Mutational analysis of a nanobody against a Kineosporia oxidoreductase

The target is an SgcJ/EcaC family oxidoreductase from Kineosporia, or possibly one domain of it.

Target sequence: MEQTVETLSAVASRMGRAWNDGDAAGFFADFAEDGKLVEFEGTIGQGRQALVQAQTPLFETVLKGSRLVDSSVEFAEIVQPGVGIVHHRAVLLMAGETDPLPTRYLSQLYVLHWRDERWQIVALHNSRVLSFRSIAQLDALAG

The site combines a largely nonpolar surface of helix and loop residues (A54, P57, L58, T61, V62, L63, M94) with a polar stretch (E39, E41, G42, T43). The binder is a nanobody, and both chains are numbered sequentially, without an antibody scheme.

Starting design: EVQLVESGGGVVQPGGSLRLSCVASRIEVFYLSMAWYRQTPGNQRDWLATILRDGRTRYADSVKGRFTVSRDNAKNTVYLQMNSLRPEDTALYYCRDGYGVYWGQGTLVTVSS

This is the structural model for those sequences.
């Protein structure tokens, strides 16, 4: 494995494929052992094994049959030797959906460290893209 | 498959209290956020309260200080403690998972003198 922008970008692609396979271990395979995930609700998960344990039952229930579509890496950059960042977009479709809800547009920032001859995710911020239209719809639901 | 079942609704006088329960099956409430909503006839469902995966809570302004959301992971149950109830709290109350996939059937709360 080489420390390149191409191998850095591939991390996001592997995660997307693992999601679509419902594979929690594969989804977190590139996390560092002490890696952190910040979810869209602001909660923080810590540790690759703990993240796998939490995700596995979700793939068996609420996320069963869900898919990430329209995946793209908006940028990938080695900001200094051994340190990379990736910005990734995708759209989440639940099982049976043909159109995403306005809150299902994902925006993800990865921070990665080169360790043991591979990129490892030390932090991933998983957020949602909201347009002004989506914000108005959410405000109407919240009352 | 996955079911959310609300209970604990009933008739109560203004100023009274009720505790609602939402029992989940085939999904563990520990792994995701859970929320309470209510609905009056002819209106959209209004968000009331959310309990996050890490136990932090959020409330709509209309119920803050009167309602408390909590959960008991061992019973796979989320609660809504409702105090200082008012006639405008009369509604059908629902729980929902944080991904917005499942709704319960609702439990009716009526606040009247």
């Amino acid at each position: 494995m080489e420390q390149t922008v191409e191998t850095l970008s591939a991390v996001a692609s592997r995660m997307g494929r693992a999601w679509n396979d419902g594979d929690a271990a594969g989804f977190f395979a590139d996390f560092a052992e002490d890696g952190k995930l910040v979810e869209f609700e602001g909660t923080i998960g810590q540790g690759r094994q703990a993240l796998v344990q939490a995700q596995t039952p979700l793939f068996e229930t609420v996320l069963k049959g869900s898919r990430l579509v329209d995946s793209s890496v908006e940028f990938a950059e080695i900001v200094q030797p051994g340190v990379g960042i990736v910005h990734h977009r995708a759209v989440l479709l639940m099982a049976g959906e043909t159109d995403p809800l306005p809150t299902r547009y994902l925006s993800q920032l990865y921070v990665l460290h080169w360790r043991d001859e591979r990129w490892q995710i030390v932090a991933l911020h998983n957020s949602r893209v909201l347009s002004f239209r989506s914000i108005a719809q959410l405000d109407a639901l919240a009352g | 498959e996955v079911q959310l079942v609300e209970s604990g609704g009933g008739v109560v006088q203004p100023g009274g209290s009720l505790r609602l329960s939402c029992v989940a099956s085939r999904i563990e409430v520990f792994y995701l956020s859970m929320a309470w909503y209510r609905q009056t006839p002819g209106n959209q469902r209004d968000w009331l309260a959310t309990i996050l995966r890490d136990g932090r809570t959020r409330y709509a302004d209309s119920v803050k200080g009167r309602f408390t959301v909590s959960r008991d992971n061992a019973k796979n149950t989320v609660y809504l403690q409702m105090n200082s109830l008012r006639p405008e709290d009369t509604a059908l109350y629902y729980c929902r998972d944080g991904y917005g996939v499942y709704w319960g059937q609702g439990t009716l709360v009526t606040v009247s003198s």

Initially, the binder's CDR1 and CDR3 loops cover the nonpolar surface, while CDR2 meets the polar stretch. All structures and binding outcomes described here come from computation, and none from measurement. Each trial mutates the current lead, the best design so far, and is compared with it. Target residues are labelled as such, and all others belong to the binder.

Trial 1. Y99E replaces a CDR3 tyrosine that lies against target V62, L63 and M94 and makes a backbone hydrogen bond to target R104. Predicted affinity falls sharply, and no reliable pose emerges. The likely cause is the exchange of a broad ring for a charge in nonpolar surroundings.

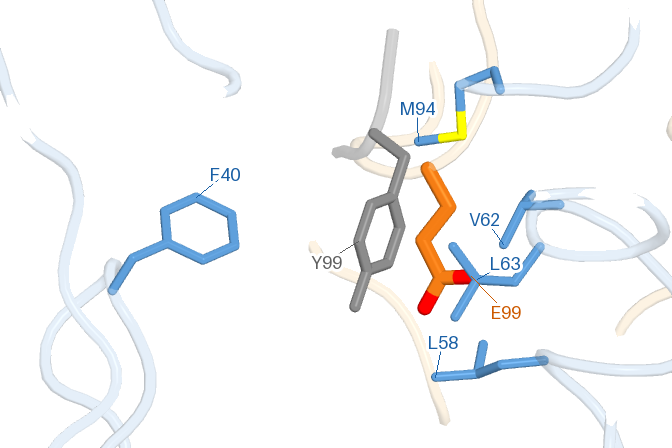
Y99E laid onto the earlier pose, with the old side chain gray, the new one orange, and target F40, L58, V62, L63 and M94 blue. Each close-up shows one of several predicted models, with close polar atoms joined by dashes; the discussion ignores those that don't recur across predictions.

Trial 2. S33N changes a CDR1 serine that hydrogen-bonds to target E41. Computed binding goes up greatly, and the variant becomes the current lead. N33 keeps that bond while the pose shifts: W47 and T50 reach target A140, R53 bonds to target T43, and I27 leaves target V62. The longer amide may hold its partner from a distance that seats the nanobody better.

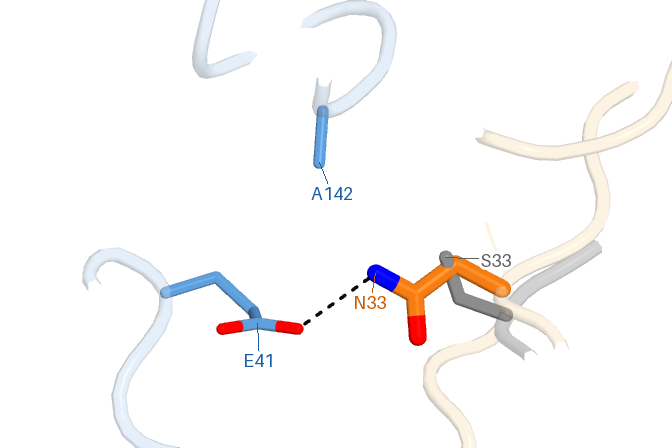
S33N beside target E41 and A142.

Trial 3. D97V+V101T alters two CDR3 residues that both rest on target V62. The modelled interface deteriorates severely, leaving the binder's placement uncertain. Threonine brings a hydroxyl to a nonpolar contact, and losing the aspartate may reshape the loop, but the effects cannot be separated.

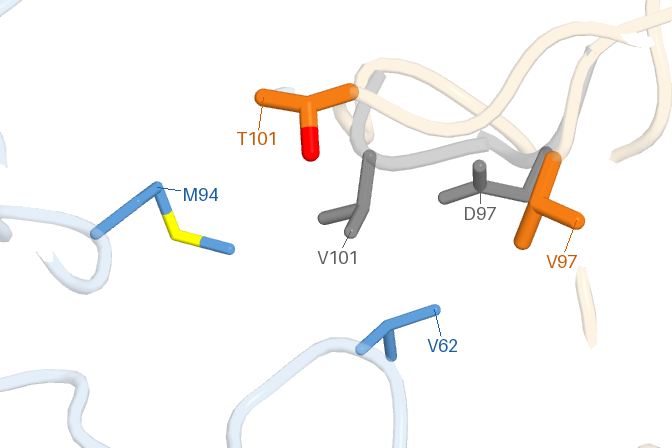
D97V+V101T laid onto the earlier pose, with target V62 and M94.

Trial 4. I27A+G98S shortens a CDR1 residue touching target T61 and adds a side chain to a CDR3 glycine that grazes target L141, A142 and G143. Computed binding goes down steeply, with no dependable pose. Lost packing at 27 or crowding at 98 could be responsible.

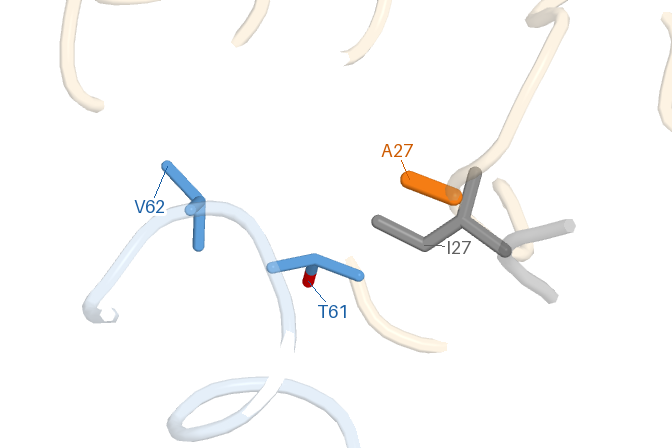
I27A near target T61 and V62.

Trial 5. A35M+R53L enlarges an alanine in marginal contact with target A140 and replaces a CDR2 arginine that forms a salt bridge with target E41 and a hydrogen bond with target T43. Predicted affinity falls heavily, and the complex has no well-defined arrangement. Leucine can make neither polar interaction, though the bulk of methionine may also contribute.

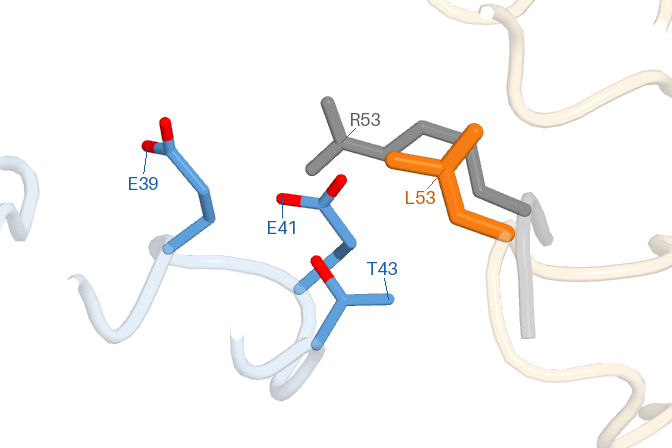
R53L with target E39, E41 and T43.

Trial 6. D97W+V101I enlarges both of the CDR3 residues mutated in trial 3, each in contact with target V62. The modelled interface deteriorates greatly, and the binder cannot be placed with confidence. The loop may lack room for the added bulk, or may depend on the aspartate that both trials remove.

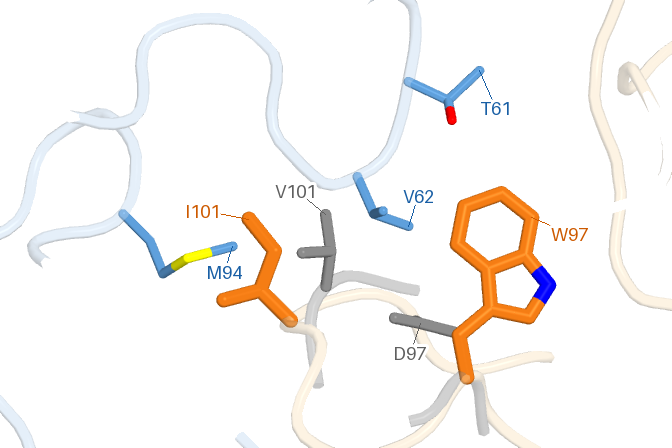
D97W+V101I laid onto the earlier pose, with target T61, V62 and M94.

Trial 7. R53H+R56Y replaces two CDR2 arginines, the first bonded to target E41 and T43, the second to the backbone of target E41. Computed binding goes down by a wide margin, and no credible pose remains. Removing positive charge beside the target's glutamates is a plausible cause.

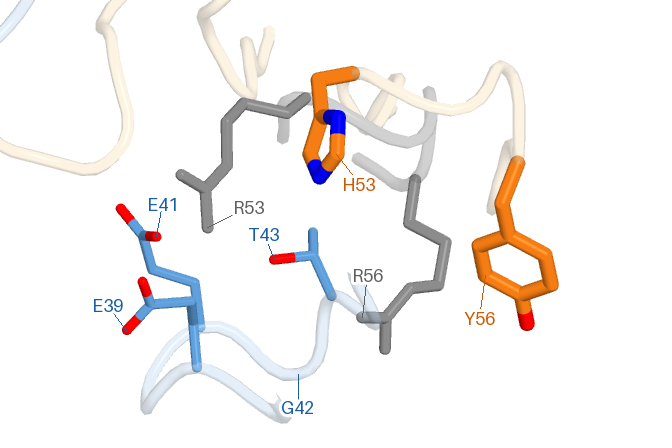
R53H+R56Y with target E39, E41, G42 and T43.

Trial 8. L32F puts an aromatic ring in place of a CDR1 leucine that sits against target L58 and V62. Predicted affinity falls steeply, and the pose becomes uncertain. Both side chains are hydrophobic, so the larger, flatter ring probably fits the space poorly.

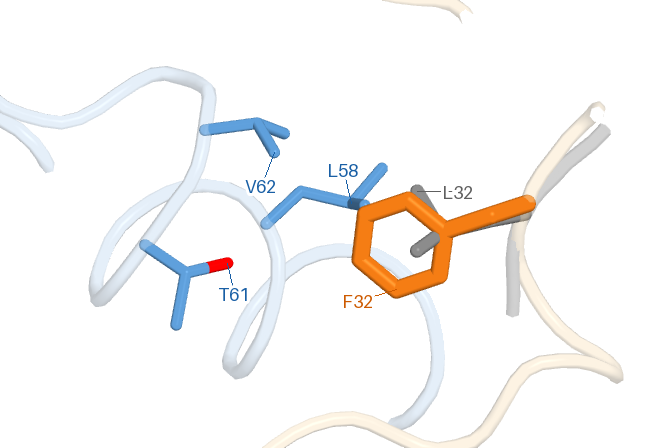
L32F beside target L58, T61 and V62.

Trial 9. G98V changes only the glycine that brushes target L141, A142 and G143. The modelled interface deteriorates sharply, with no trustworthy placement. In line with trial 4, this suggests that the position has little room or needs a backbone conformation that glycine adopts most easily.

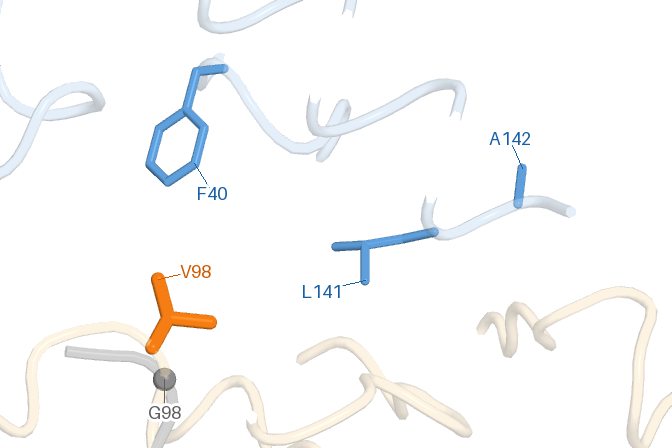
G98V near target F40, L141 and A142.

Trial 10. I27L+E28P changes adjacent CDR1 residues, the first touching target T61 and the second lacking a stable contact. Predicted affinity rises, and both mutations are carried forward. L27 now meets target V62, and P28 lies against target P57. V101 reaches target M94, R53 packs against target T43 and Y102 bonds to the backbone of target T61, while T50 and D97 lose contacts. Proline may add nonpolar surface and stiffen the loop, but neither mutation is tested alone.

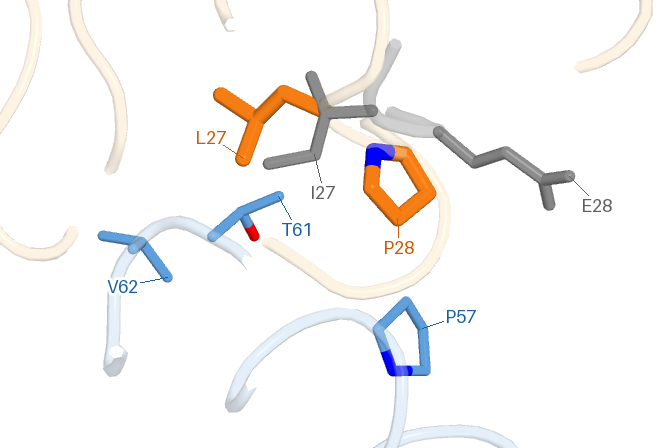
I27L+E28P with target P57, T61 and V62.

Trial 11. R26L+P28W replaces a CDR1 arginine that skims target T61 and the proline resting on target P57. Computed binding goes down substantially. The new residues keep the same partners, and L32 and D97 gain contact with target V62, although Y102 loses its bond to target T61. These changes hardly explain so large a drop, which may reflect altered loop rigidity or charge.

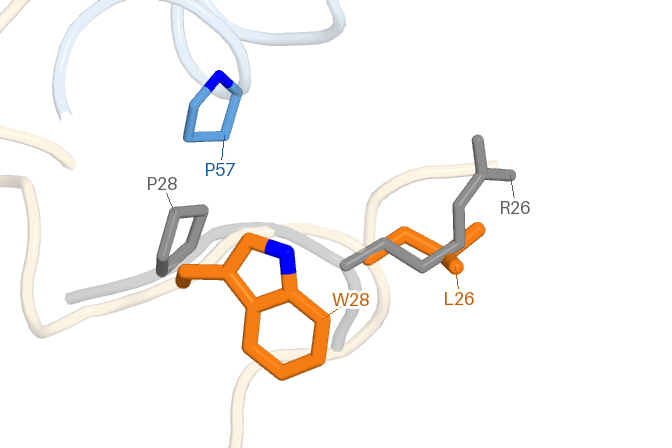
R26L+P28W near target P57.

Trial 12. L52I+Y99L changes a CDR2 leucine lying on target E41 and T43 and the tyrosine that now spans target V62, L63, L92 and M94. The modelled interface deteriorates. Among other shifts, I52 and D54 no longer touch target T43, and L99 misses target L92 while keeping its backbone bond. Reduced reach at either mutated position may account for the result.

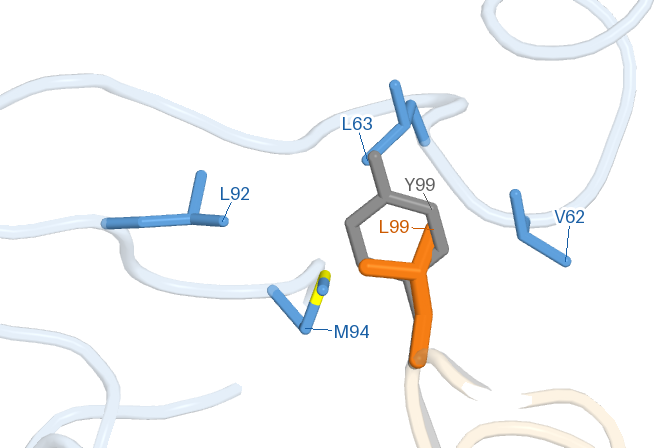
Y99L with target V62, L63, L92 and M94.

Trial 13. F30E+G100E introduces glutamates in CDR1 and CDR3, where neither old residue has a persistent target contact. Computed binding goes up, and the pair joins the current lead. E100 lies against target L101 and hydrogen-bonds to target T103, while R56 and Y102 lose bonds to the backbone of target E41 and T61, respectively. The wider CDR3 footprint is a plausible reason, though E30, still without a partner, could help indirectly.

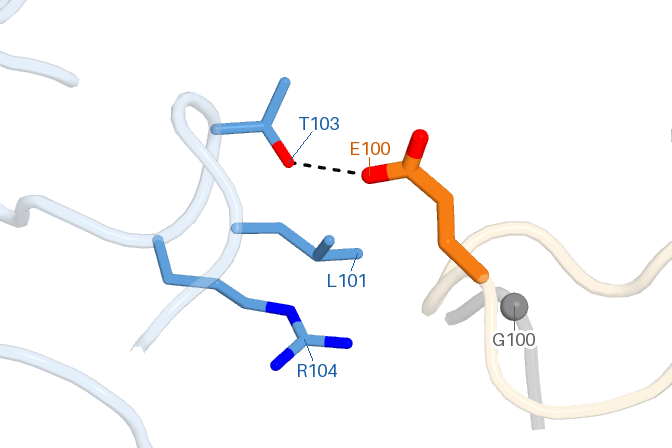
G100E beside target L101, T103 and R104.

Trial 14. L32S+L52M replaces the leucine touching target L58 and the one touching target E41 and T43. Predicted affinity falls. M52 retains both partners, but S32 has no lasting contact, and Y99 trades target L92 for target L58. Serine is probably too small and polar for this surface, although methionine may share the cost.

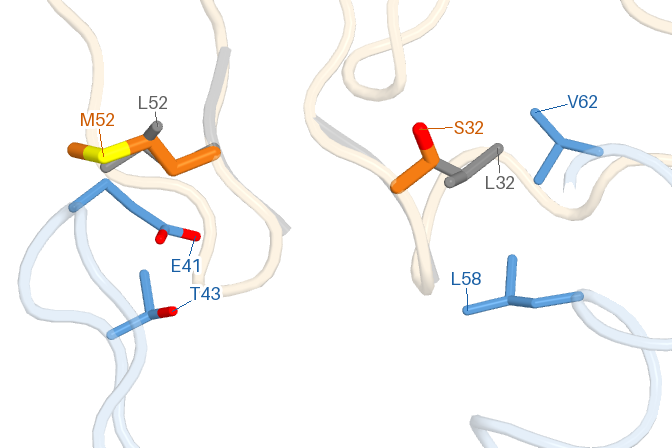
L32S+L52M with target E41, T43, L58 and V62.

Trial 15. Y99W+V101A enlarges the ring lying across target V62, L63, L92 and M94 and trims the valine touching target V62 and M94. The modelled interface deteriorates markedly. W99 keeps the tyrosine's partners, whereas A101 loses target M94. That gap or a strained fit of the larger ring could matter, but the contacts alone leave the size of the effect unexplained.

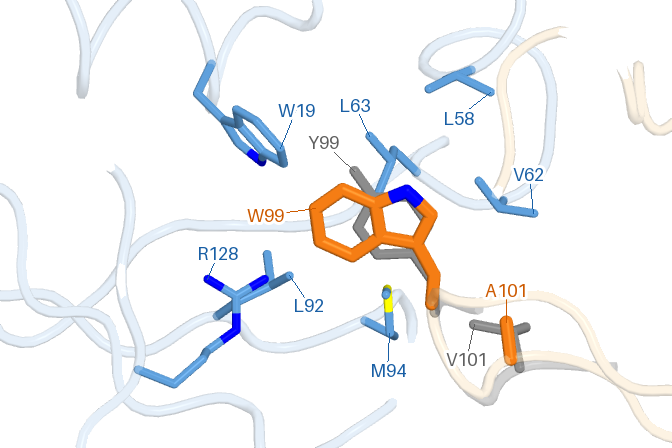
Y99W+V101A among target W19, L58, V62, L63, L92, M94 and R128.

Trial 16. Y99M+Y102K replaces two CDR3 tyrosines, the first contacting target V62, L63, L92 and M94, the second target V62. Computed binding goes down sharply. M99 keeps only target M94 and the backbone bond to target R104, and K102 finds no steady partner. Farther away, V2 leaves target T61, and R53 loses its salt bridge and its packing against target T43. Losing both rings appears to loosen the interface well beyond CDR3.

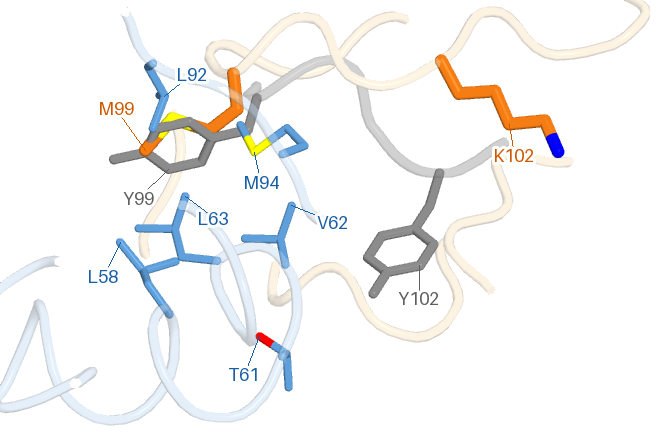
Y99M+Y102K with target L58, T61, V62, L63, L92 and M94.

The best design overall comes from trial 13 and carries I27L+E28P+F30E+S33N+G100E. Its predicted affinity is far above that of the start, and its interface is modelled with confidence.

Final design: EVQLVESGGGVVQPGGSLRLSCVASRLPVEYLNMAWYRQTPGNQRDWLATILRDGRTRYADSVKGRFTVSRDNAKNTVYLQMNSLRPEDTALYYCRDGYEVYWGQGTLVTVSS

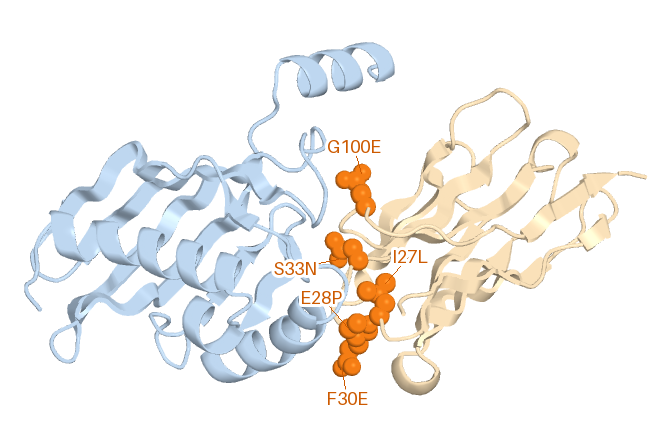
The final complex, with the target pale blue, the binder pale orange and the side chains that differ from the start as orange spheres.

Against this target, the predictions favor closely fitted hydrophobic side chains over the nonpolar surface. Tyrosine at 99 spans target V62, L63, L92 and M94, supported by V101 and Y102 around target V62. In CDR1, L27, P28, Y31 and a medium-sized aliphatic residue at 32 cover target A54, P57, L58 and V62.

At the polar stretch, they favor hydrogen bonding and positive charge: asparagine at 33, the only gain traced to a single mutation, and arginine at 53 for target E41, with R56 on the backbone of target G42 and L52 and D54 against target T43. Glutamate at 100, introduced together with E30, extends the interface to target L101 and T103.

The predictions argue most directly against glutamate at 99, phenylalanine at 32 and valine in place of glycine at 98. Paired mutations also caution against removing the CDR2 arginines or replacing P28, D97, V101 or Y102. Added hydrophobic bulk is no substitute for fit, since every variant that introduces tryptophan has much lower predicted affinity.